# Tuning an antibody against a SpoVT-AbrB domain protein

The target is a SpoVT-AbrB domain-containing protein from unclassified Chloroflexota.

Target sequence: MTMTRVVQRVSADGLQLPRELIERWGAQEGQEVVIELARSFIYIVPAELDAVEIADRAATCVFDQVGDATAVGQPERVGERWRVPILLSYRSKQLGVLTYSLRGELLPDESDSAQTMRERSREG

Starting antibody Fv, numbered sequentially along each chain: VH: QVQLQQSGPELVKPGASVKISCKASGYTLTGVQVNWVKQRPGQGLEWIGRIFLSDGKTNYSEKFKGKATLTADKSSSTAYMHLSSLTSVDSAVYFCAREEYNYLSGTFSIYWGQGTSVTVSS VL: DILLTQSPAILSVSPGERVSLSCRASQSIGGSLHWYQQRTNGSPRPLIKYASQSVSGIPSRFSGSGSGTDFTLNINSVESEDIADYFCQQIESLPLTFGAGTKLELK

In silico complex, binder last:
């Protein structure tokens, strides 16, 4: 693996990282990071989300993709995942589960699809 | 209690643009979306579109694509609607409606702004 | 687009009467329907959410029923302050749509 080195100048506005460096690192636009100062180093790592922030992302996703008559259940931390039950608002029925990374990325291969949840919302 | 304050009435000429604001006095936990609705005098309600405060995603009624642009400032809990190229048919009262969900309590709430009158006259 | 047809367009009643307002959807929407009250020069006020669920602060004389395509808003004993326009809204699919409304008047 080739190391990437970039020289940057500290300014009155602080230190800005080049967009290309961030893209190679794999961070997405809008993603939050934690910046930690150690003795002679600054660490930049992805921020982990709490249950409230995960629930908010799940709600936004299902209102947009499934329907406004959906509800988000209590997110459950399972290992390095958040699992979020999705419910039908007007009766007792679970439509599916959305799975997120700790950083709040939706994991489609570990989630029920919007199409499947829409189909379940229309069943009987 | 959540209260929505919309910007004041607008009297403008044809071809002008307006930007209407909708400010909430609080931020709730999840699923906050702001919907925009048009009502011409003596007529029903017409959905324009919506914006999610968490990520700025929008959905528009096909009729209002190109007419309305929705934005939000999450830090100030304010949503905006920009209406362009105004004509007489755009004269109406415009409402914002904030919908929010608290996953801990299971409570869904809907709050409406007071409305903003837009009058387009030559 | 899901069309909501409200009937009657105008309903004249005496205080104390029980009234029922109809909203019919052009296709099944399950329970994805809200009811609103709008007084002259006022903002829409939520009355009933998800077809039949109560809204905090709304008098108990208001109730909703129905699912699928046929929905009803009931006012058990009409009071003079209930004179307003009443709208249904579907939230099943985009674009969100409203009925044309029922105007409630006193005789």
């Amino acid at each position: 693996m080739t190391m990437t080195r970039v020289v940057q100048r500290v300014s009155a506005d602080g230190l800005q990282l080049p967009r290309e460096l961030i893209e190679r690192w794999g961070a997405q636009e809008g993603q939050e990071v934690v910046i930690e100062l150690a003795r002679s180093f600054i660490y930049i790592v992805p921020a982990e989300l709490d249950a409230v922030e995960i629930a908010d992302r799940a709600a936004t996703c299902v209102f947009d993709q499934v329907g406004d008559a959906t509800a988000v259940g209590q997110p459950e931390r399972v290992g390095e995942r958040w699992r979020v039950p999705i419910l039908l608002s007007y009766r007792s029925k679970q439509l599916g589960v959305l799975t997120y990374s700790l950083r709040g990325e939706l994991l489609p291969d570990e989630s029920d699809s919007a199409q499947t949840m829409r189909e379940r919302s229309r069943e009987g | 209690q959540v209260q929505l304050q919309q910007s004041g009435p607008e009297l403008v000429k044809p071809g002008a643009s307006v930007k209407i604001s909708c400010k909430a006095s609080g931020y709730t936990l999840t699923g906050v979306q702001v919907n925009w609705v048009k009502q011409r005098p003596g007529q029903g309600l017409e959905w324009i579109g919506r914006i999610f405060l968490s990520d700025g995603k929008t959905n528009y009624s096909e009729k209002f694509k190109g007419k309305a642009t929705l934005t939000a400032d999450k830090s100030s809990s304010t949503a905006y609607m920009h209406l362009s190229s105004l004509t007489s048919v755009d004269s109406a009262v415009y409402f914002c409606a904030r919908e929010e969900y608290n996953y801990l309590s299971g409570t869904f709430s809907i709050y409406w702004g007071q409305g903003t009158s837009v009058t387009v006259s030559s | 687009d899901i069309l909501l047809t409200q009937s009657p367009a105008i309903l004249s009643v005496s205080p104390g009467e029980r009234v029922s307002l109809s909203c019919r959807a052009s296709q099944s929407i399950g329970g994805s329907l809200h009811w609103y009250q709008q007084r002259t020069n006022g903002s829409p006020r939520p009355l009933i959410k998800y077809a039949s669920q109560s809204v905090s602060g709304i008098p108990s004389r208001f109730s909703g029923s129905g699912s699928g395509t046929d929905f009803t808003l009931n006012i058990n004993s009409v009071e003079s302050e209930d004179i307003a326009d009443y709208f249904c809204q579907q939230i099943e699919s985009l674009p969100l749509t409203f009925g044309a409304g029922t105007k409630l008047e006193l005789k």

All structures and outcomes described here are computed predictions, and none has been checked by experiment.

## 1. Heavy-chain F108R

Swapping heavy-chain Phe108 for arginine greatly improves predicted binding. The phenylalanine, in CDR-H3, has no consistent contact with the target. Arginine rests against target Phe63 and hydrogen bonds to the backbone of Asp68 and Thr70, while heavy-chain Leu104 gains a contact with target Gln74.

Arginine probably suits this spot because its long side chain can lie along an aromatic ring while its tip donates hydrogen bonds to backbone carbonyls. This mutant becomes the current lead.

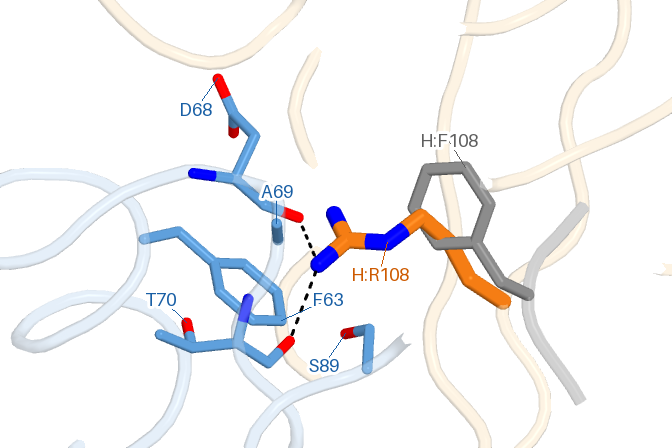
Heavy-chain F108R, with the old side chain in gray, the new one in orange, and target Phe63, Asp68, Ala69, Thr70 and Ser89 in blue. In every panel, a dashed line is a polar contact in that particular model; the description keeps to bonds found in a majority of the models.

## 2. Light-chain G31L

G31L, in light-chain CDR-L1, is predicted to be strongly deleterious. Gly31 only grazes target Tyr90, and with leucine the antibody can no longer be placed reliably on the target. There may be too little room for a side chain, or the loop may need glycine's flexibility. The current lead stays.

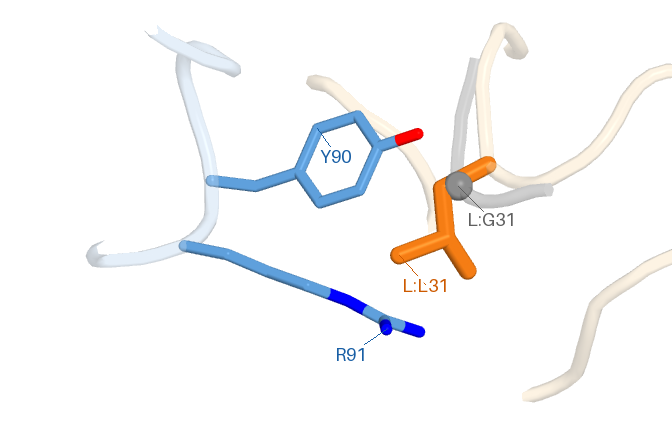
Light-chain G31L beside target Tyr90 and Arg91.

## 3. Heavy-chain Y101D

Predicted binding is sharply reduced by heavy-chain Y101D. In the current lead, this CDR-H3 tyrosine lies against target Phe63, Ala71 and Val72 and hydrogen bonds to the Val72 backbone. The mutant yields no dependable complex and is dropped. A short, charged aspartate is probably a poor match for such a nonpolar patch.

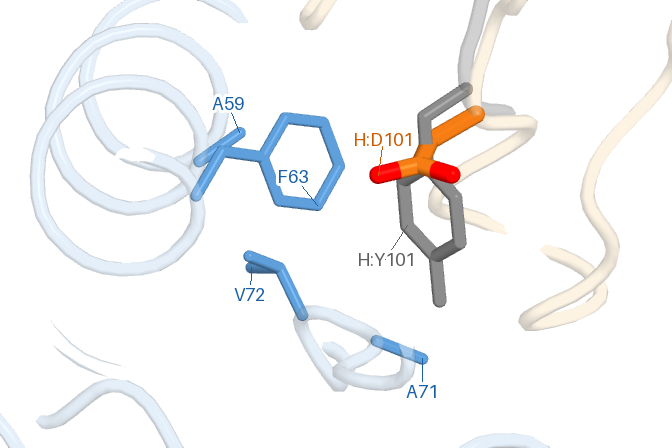
Heavy-chain Y101D with target Ala59, Phe63, Ala71 and Val72.

## 4. Light-chain S32F

The light-chain swap S32F greatly reduces predicted binding. Ser32, in CDR-L1, makes only glancing contact with target Ala69 and Tyr90. With phenylalanine the binding arrangement becomes uncertain, so crowding by the large ring is no more than a plausible explanation. Serine is retained.

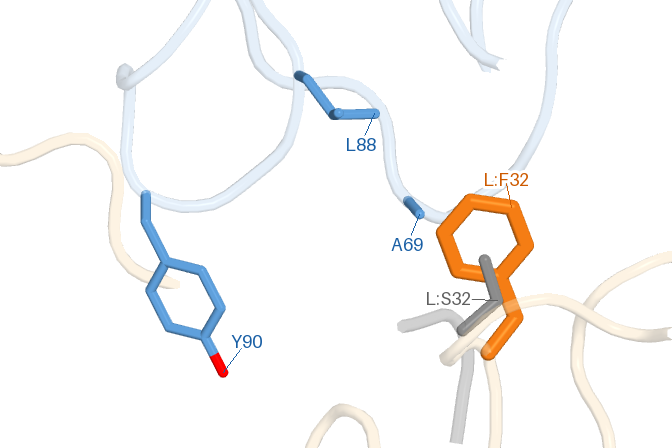
Light-chain S32F with target Ala69, Leu88 and Tyr90.

## 5. Light-chain G31D

Light-chain G31D is predicted to be highly deleterious. As with leucine, replacing the glycine next to target Tyr90 leaves no trustworthy model of the complex. Since a charged side chain and a greasy one fare alike, the loss of glycine itself may be the problem. The swap is discarded.

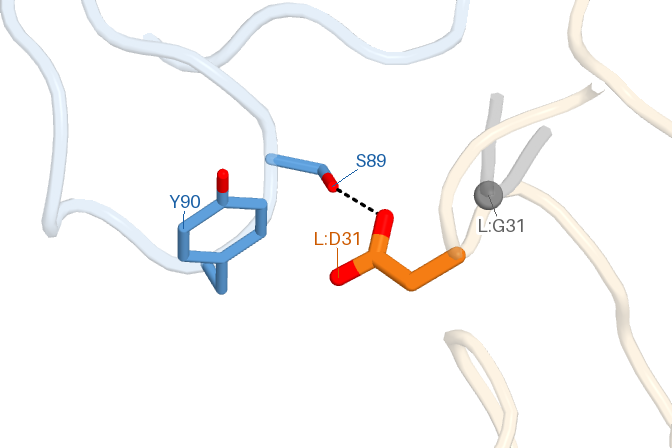
Light-chain G31D near target Ser89 and Tyr90.

## 6. Heavy-chain N59F

With N59F in heavy-chain CDR-H2, predicted binding is reduced. Asn59 just brushes target Asp64. Phenylalanine makes fuller contact with it, but heavy-chain Gln33 loses a hydrogen bond to target Asp68. A nonpolar ring against a carboxylate is probably poor compensation for that bond, and the current lead keeps asparagine.

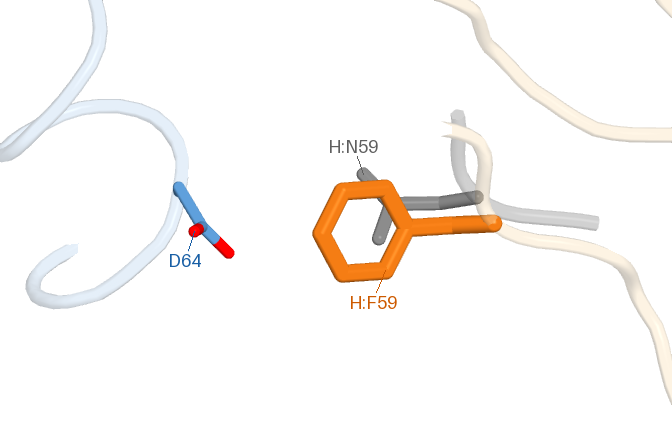
Heavy-chain N59F next to target Asp64.

## 7. Light-chain G31W

Placing tryptophan in light-chain CDR-L1, G31W, strongly reduces predicted binding. The new ring does settle against target Tyr90, which glycine hardly reaches. However, light-chain Gln53 loses its hydrogen bond to the backbone of target Ser89. Heavy-chain Arg108 gains packing against target Asp68 but gives up its contact with Phe63 and its bond to the Thr70 backbone.

Together with the leucine and aspartate mutants, this suggests that a side chain here disturbs how the antibody sits on the target. Glycine stays.

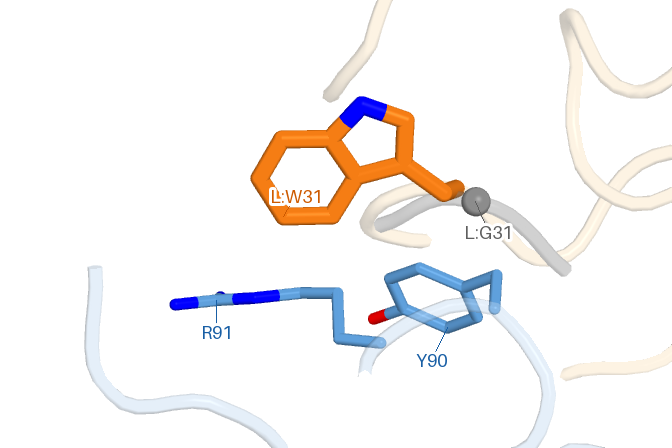
Light-chain G31W with target Tyr90 and Arg91.

## 8. Heavy-chain R50S

Heavy-chain R50S is predicted to be very deleterious. Arg50, in CDR-H2, forms salt bridges with target Asp64 and Asp68. Serine has neither the charge nor the reach to replace them, which may be why the mutant finds no convincing position on the target. It is set aside.

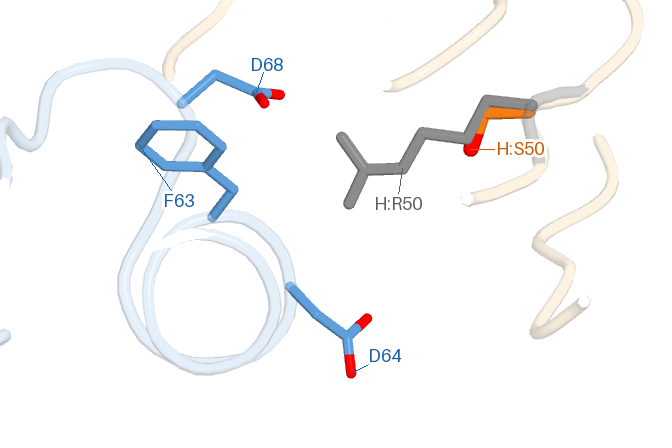
Heavy-chain R50S, laid onto the earlier design's pose, with target Phe63, Asp64 and Asp68.

## 9. Heavy-chain R50Y

Predicted binding is greatly reduced with heavy-chain R50Y. Tyrosine is long enough to hydrogen bond to target Asp64, but arginine's salt bridges are gone. Heavy-chain Leu104 also lets go of target Gln74, and light-chain Gln53 loses its bond to the target's Ser89 backbone.

Neither a small nor a large neutral residue stands in for Arg50, so its positive charge appears to matter. The current lead keeps it.

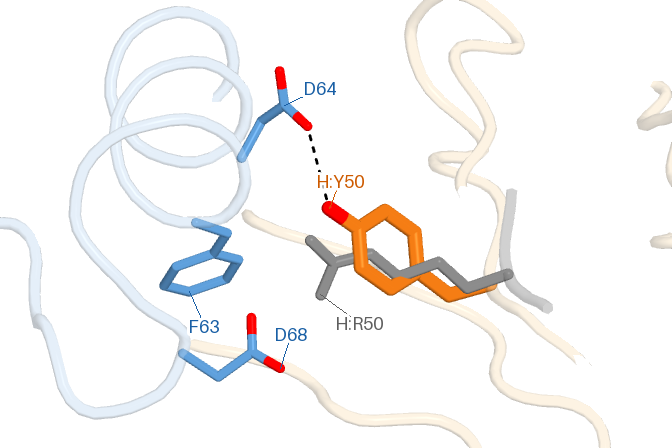
Heavy-chain R50Y with target Phe63, Asp64 and Asp68.

## 10. Heavy-chain Y101V

The heavy-chain swap Y101V brings a large reduction in predicted binding. Valine only skims target Phe63 and Val72, without tyrosine's close packing or its bond to the Val72 backbone. The hydrogen bond from heavy-chain Gln33 to target Asp68 also disappears.

Being nonpolar is apparently not enough. Valine and aspartate both lack tyrosine's broad ring and far-reaching hydroxyl, and Tyr101 remains in place.

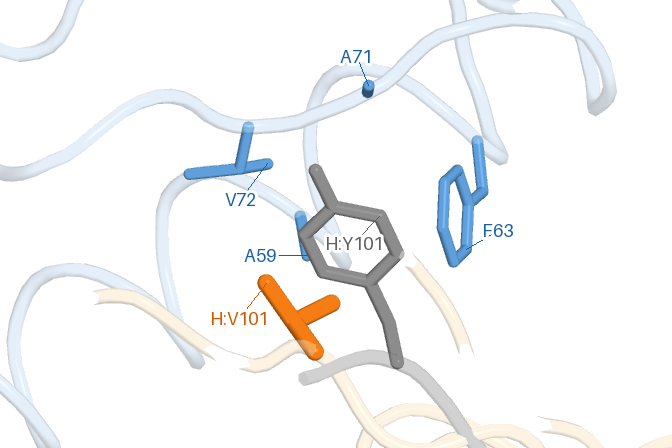
Heavy-chain Y101V with target Ala59, Phe63, Ala71 and Val72.

## 11. Heavy-chain G31F

G31F, in heavy-chain CDR-H1, is predicted to be strongly deleterious. This glycine hydrogen bonds through its backbone to target Asp56. Phenylalanine trades that bond for packing against target Ala59, Thr60 and Phe63.

Other heavy-chain residues lose their hold too: Thr30 on target Asp56, Gln33 on target Asp68 and Tyr101 on target Phe63. The ring seems to make room for itself at its neighbors' expense, and the swap is not kept.

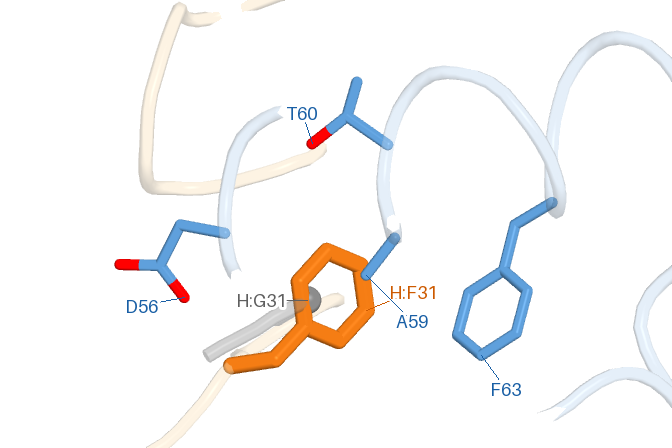
Heavy-chain G31F with target Asp56, Ala59, Thr60 and Phe63.

## 12. Heavy-chain D55N

Predicted binding is improved by D55N in heavy-chain CDR-H2. Aspartate and asparagine both make only faint contact with target Thr60, so the contacts do not explain the gain. One possibility is that removing a negative charge eases repulsion from a target surface carrying Asp56, Asp64 and Asp68. This mutant, which also contains heavy-chain F108R, becomes the current lead.

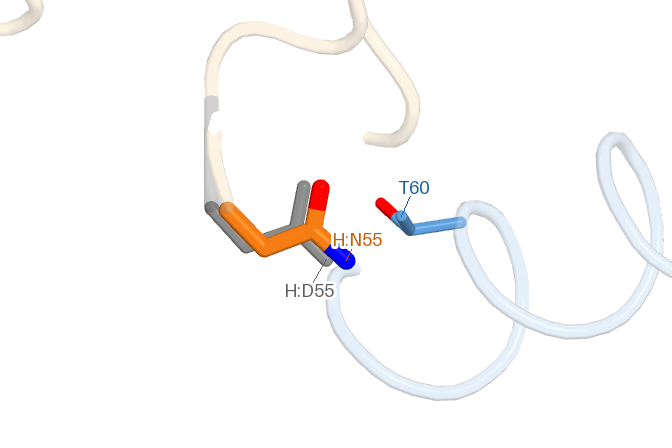
Heavy-chain D55N beside target Thr60.

## 13. Light-chain L96K

Light-chain L96K is predicted to be beneficial. Leu96, in CDR-L3, scarcely reaches target Asp68, whereas lysine forms a salt bridge with it. Heavy-chain Glu99 also lies close to that aspartate, so the added positive charge may help offset repulsion between the acids. The swap joins heavy-chain F108R and D55N in the current lead.

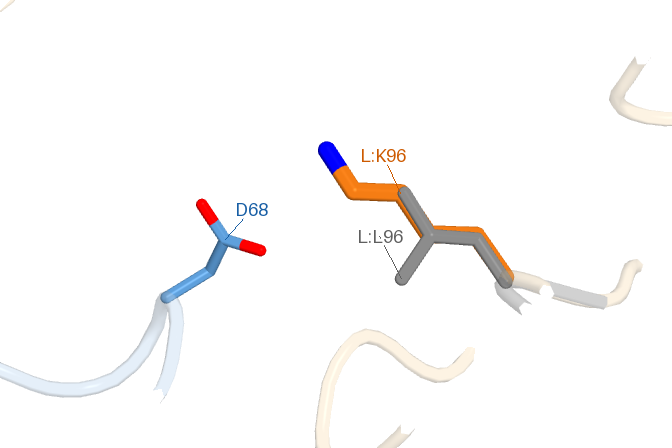
Light-chain L96K with target Asp68.

## 14. Heavy-chain G31L

Heavy-chain G31L sharply reduces predicted binding. Like phenylalanine, leucine leans on target Ala59, Thr60 and Phe63 but forfeits the backbone hydrogen bond to Asp56. Heavy-chain Thr30 and Leu104 lose contact with target Asp56 and Gln74, respectively, and heavy-chain Arg108 loses the salt bridge it makes to target Asp68 in the current lead. A smaller nonpolar group still seems to unsettle the interface, so the mutant is dropped.

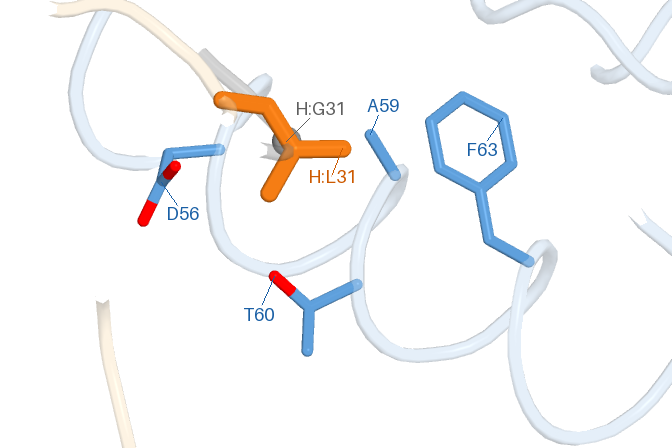
Heavy-chain G31L with target Asp56, Ala59, Thr60 and Phe63.

## 15. Heavy-chain G31Q

A polar swap, heavy-chain G31Q, is predicted to be highly deleterious. Glutamine contacts target Ala59 and Phe63 and hydrogen bonds to Thr60, while heavy-chain Arg50 gains a bond to the target's Phe63 backbone. Yet target Asp56 again loses its links to heavy-chain positions 30 and 31, and heavy-chain Tyr101 and Tyr103 stop packing against target Val72 and Gln74, respectively.

Aromatic, aliphatic and polar replacements all sacrifice the Asp56 contacts, suggesting that glycine lets this loop approach the target helix closely. It stays.

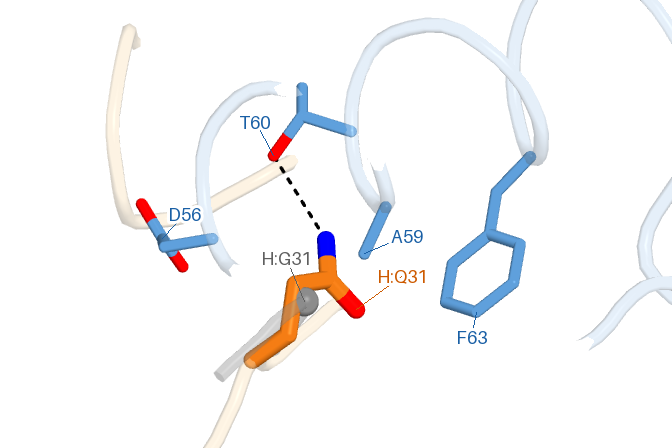
Heavy-chain G31Q with target Asp56, Ala59, Thr60 and Phe63.

## 16. Heavy-chain R108F

Restoring the original residue with heavy-chain R108F reduces predicted binding. In the current lead, Arg108 lies against target Phe63 and Asp68, bonds to the backbone of Asp68 and Thr70, and forms a salt bridge with Asp68. Phenylalanine maintains none of this, and heavy-chain Leu104 parts from target Gln74. Arginine evidently still contributes alongside the later swaps, and it is kept.

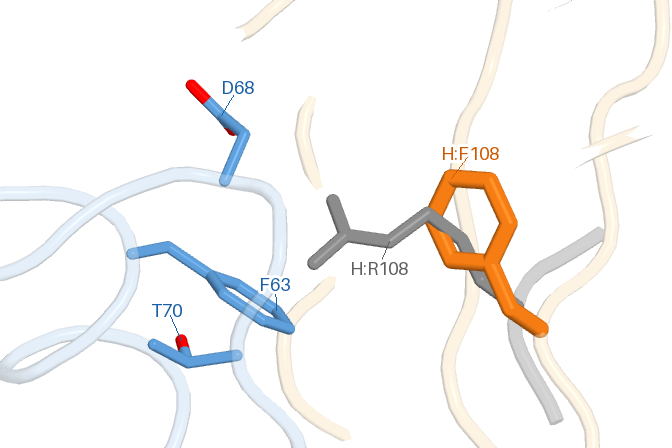
Heavy-chain R108F with target Phe63, Asp68 and Thr70.

## 17. Light-chain E92Q

Predicted binding is essentially unchanged by light-chain E92Q. Glu92, in CDR-L3, forms a salt bridge with target Arg122, which glutamine touches only lightly. The bridge may be worth little, or its loss may be balanced by shedding a negative charge near an acidic surface. The current lead retains glutamate.

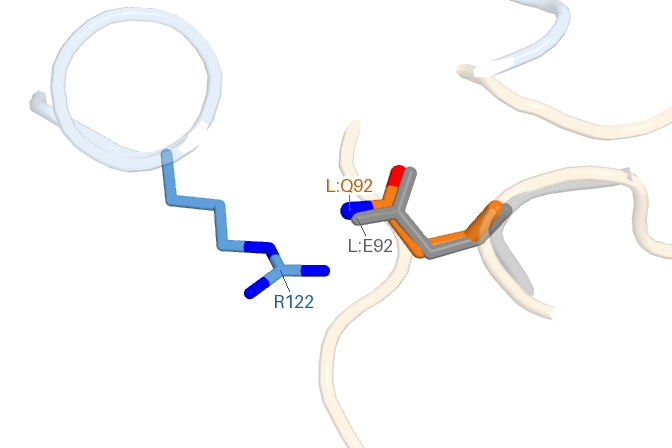
Light-chain E92Q beside target Arg122.

## What this target wants from a binder

The best design combines heavy-chain F108R and D55N with light-chain L96K. Its predicted binding is greatly improved over the starting antibody, and its interface is modelled with confidence.

Final sequence: VH: QVQLQQSGPELVKPGASVKISCKASGYTLTGVQVNWVKQRPGQGLEWIGRIFLSNGKTNYSEKFKGKATLTADKSSSTAYMHLSSLTSVDSAVYFCAREEYNYLSGTRSIYWGQGTSVTVSS VL: DILLTQSPAILSVSPGERVSLSCRASQSIGGSLHWYQQRTNGSPRPLIKYASQSVSGIPSRFSGSGSGTDFTLNINSVESEDIADYFCQQIESLPKTFGAGTKLELK

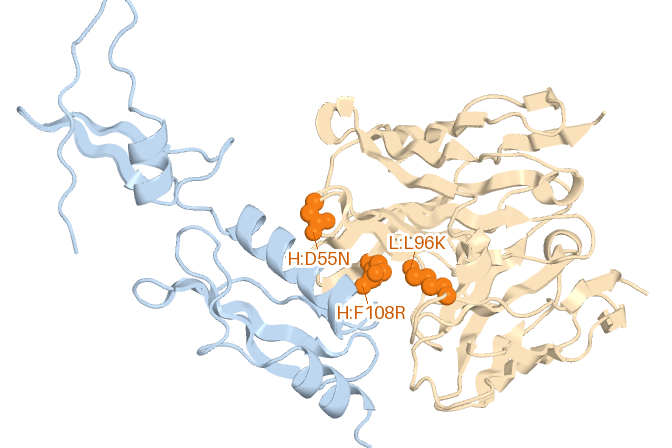
The whole final complex, with the target in pale blue, the antibody in pale orange and the side chains that differ from the start as orange spheres.

The predictions favor positive charge around target Asp64 and Asp68. That means arginine at heavy-chain position 50, lysine at light-chain position 96, and arginine at heavy-chain position 108, where it also engages the target backbone and Phe63. At heavy-chain position 55, neutral asparagine is preferred to aspartate. The salt bridge to target Arg122, by contrast, appears dispensable.

On the nonpolar patch of target Phe63, Ala71 and Val72, the predictions favor heavy-chain Tyr101, which supplies both a ring and a hydrogen bond. Heavy-chain Phe52 and Tyr103 and light-chain Tyr50 add further aromatic packing in the model, though no swap tests them.

The predictions also favor staying small where the antibody meets target Asp56 and Tyr90, with glycine at position 31 of both chains and serine at light-chain position 32. They argue against adding bulk at those sites, shortening heavy-chain Tyr101, neutralizing the heavy-chain arginines at 50 and 108, or setting a phenylalanine at heavy-chain position 59 against target Asp64. In these models, new contacts do not pay when they displace existing hydrogen bonds and salt bridges.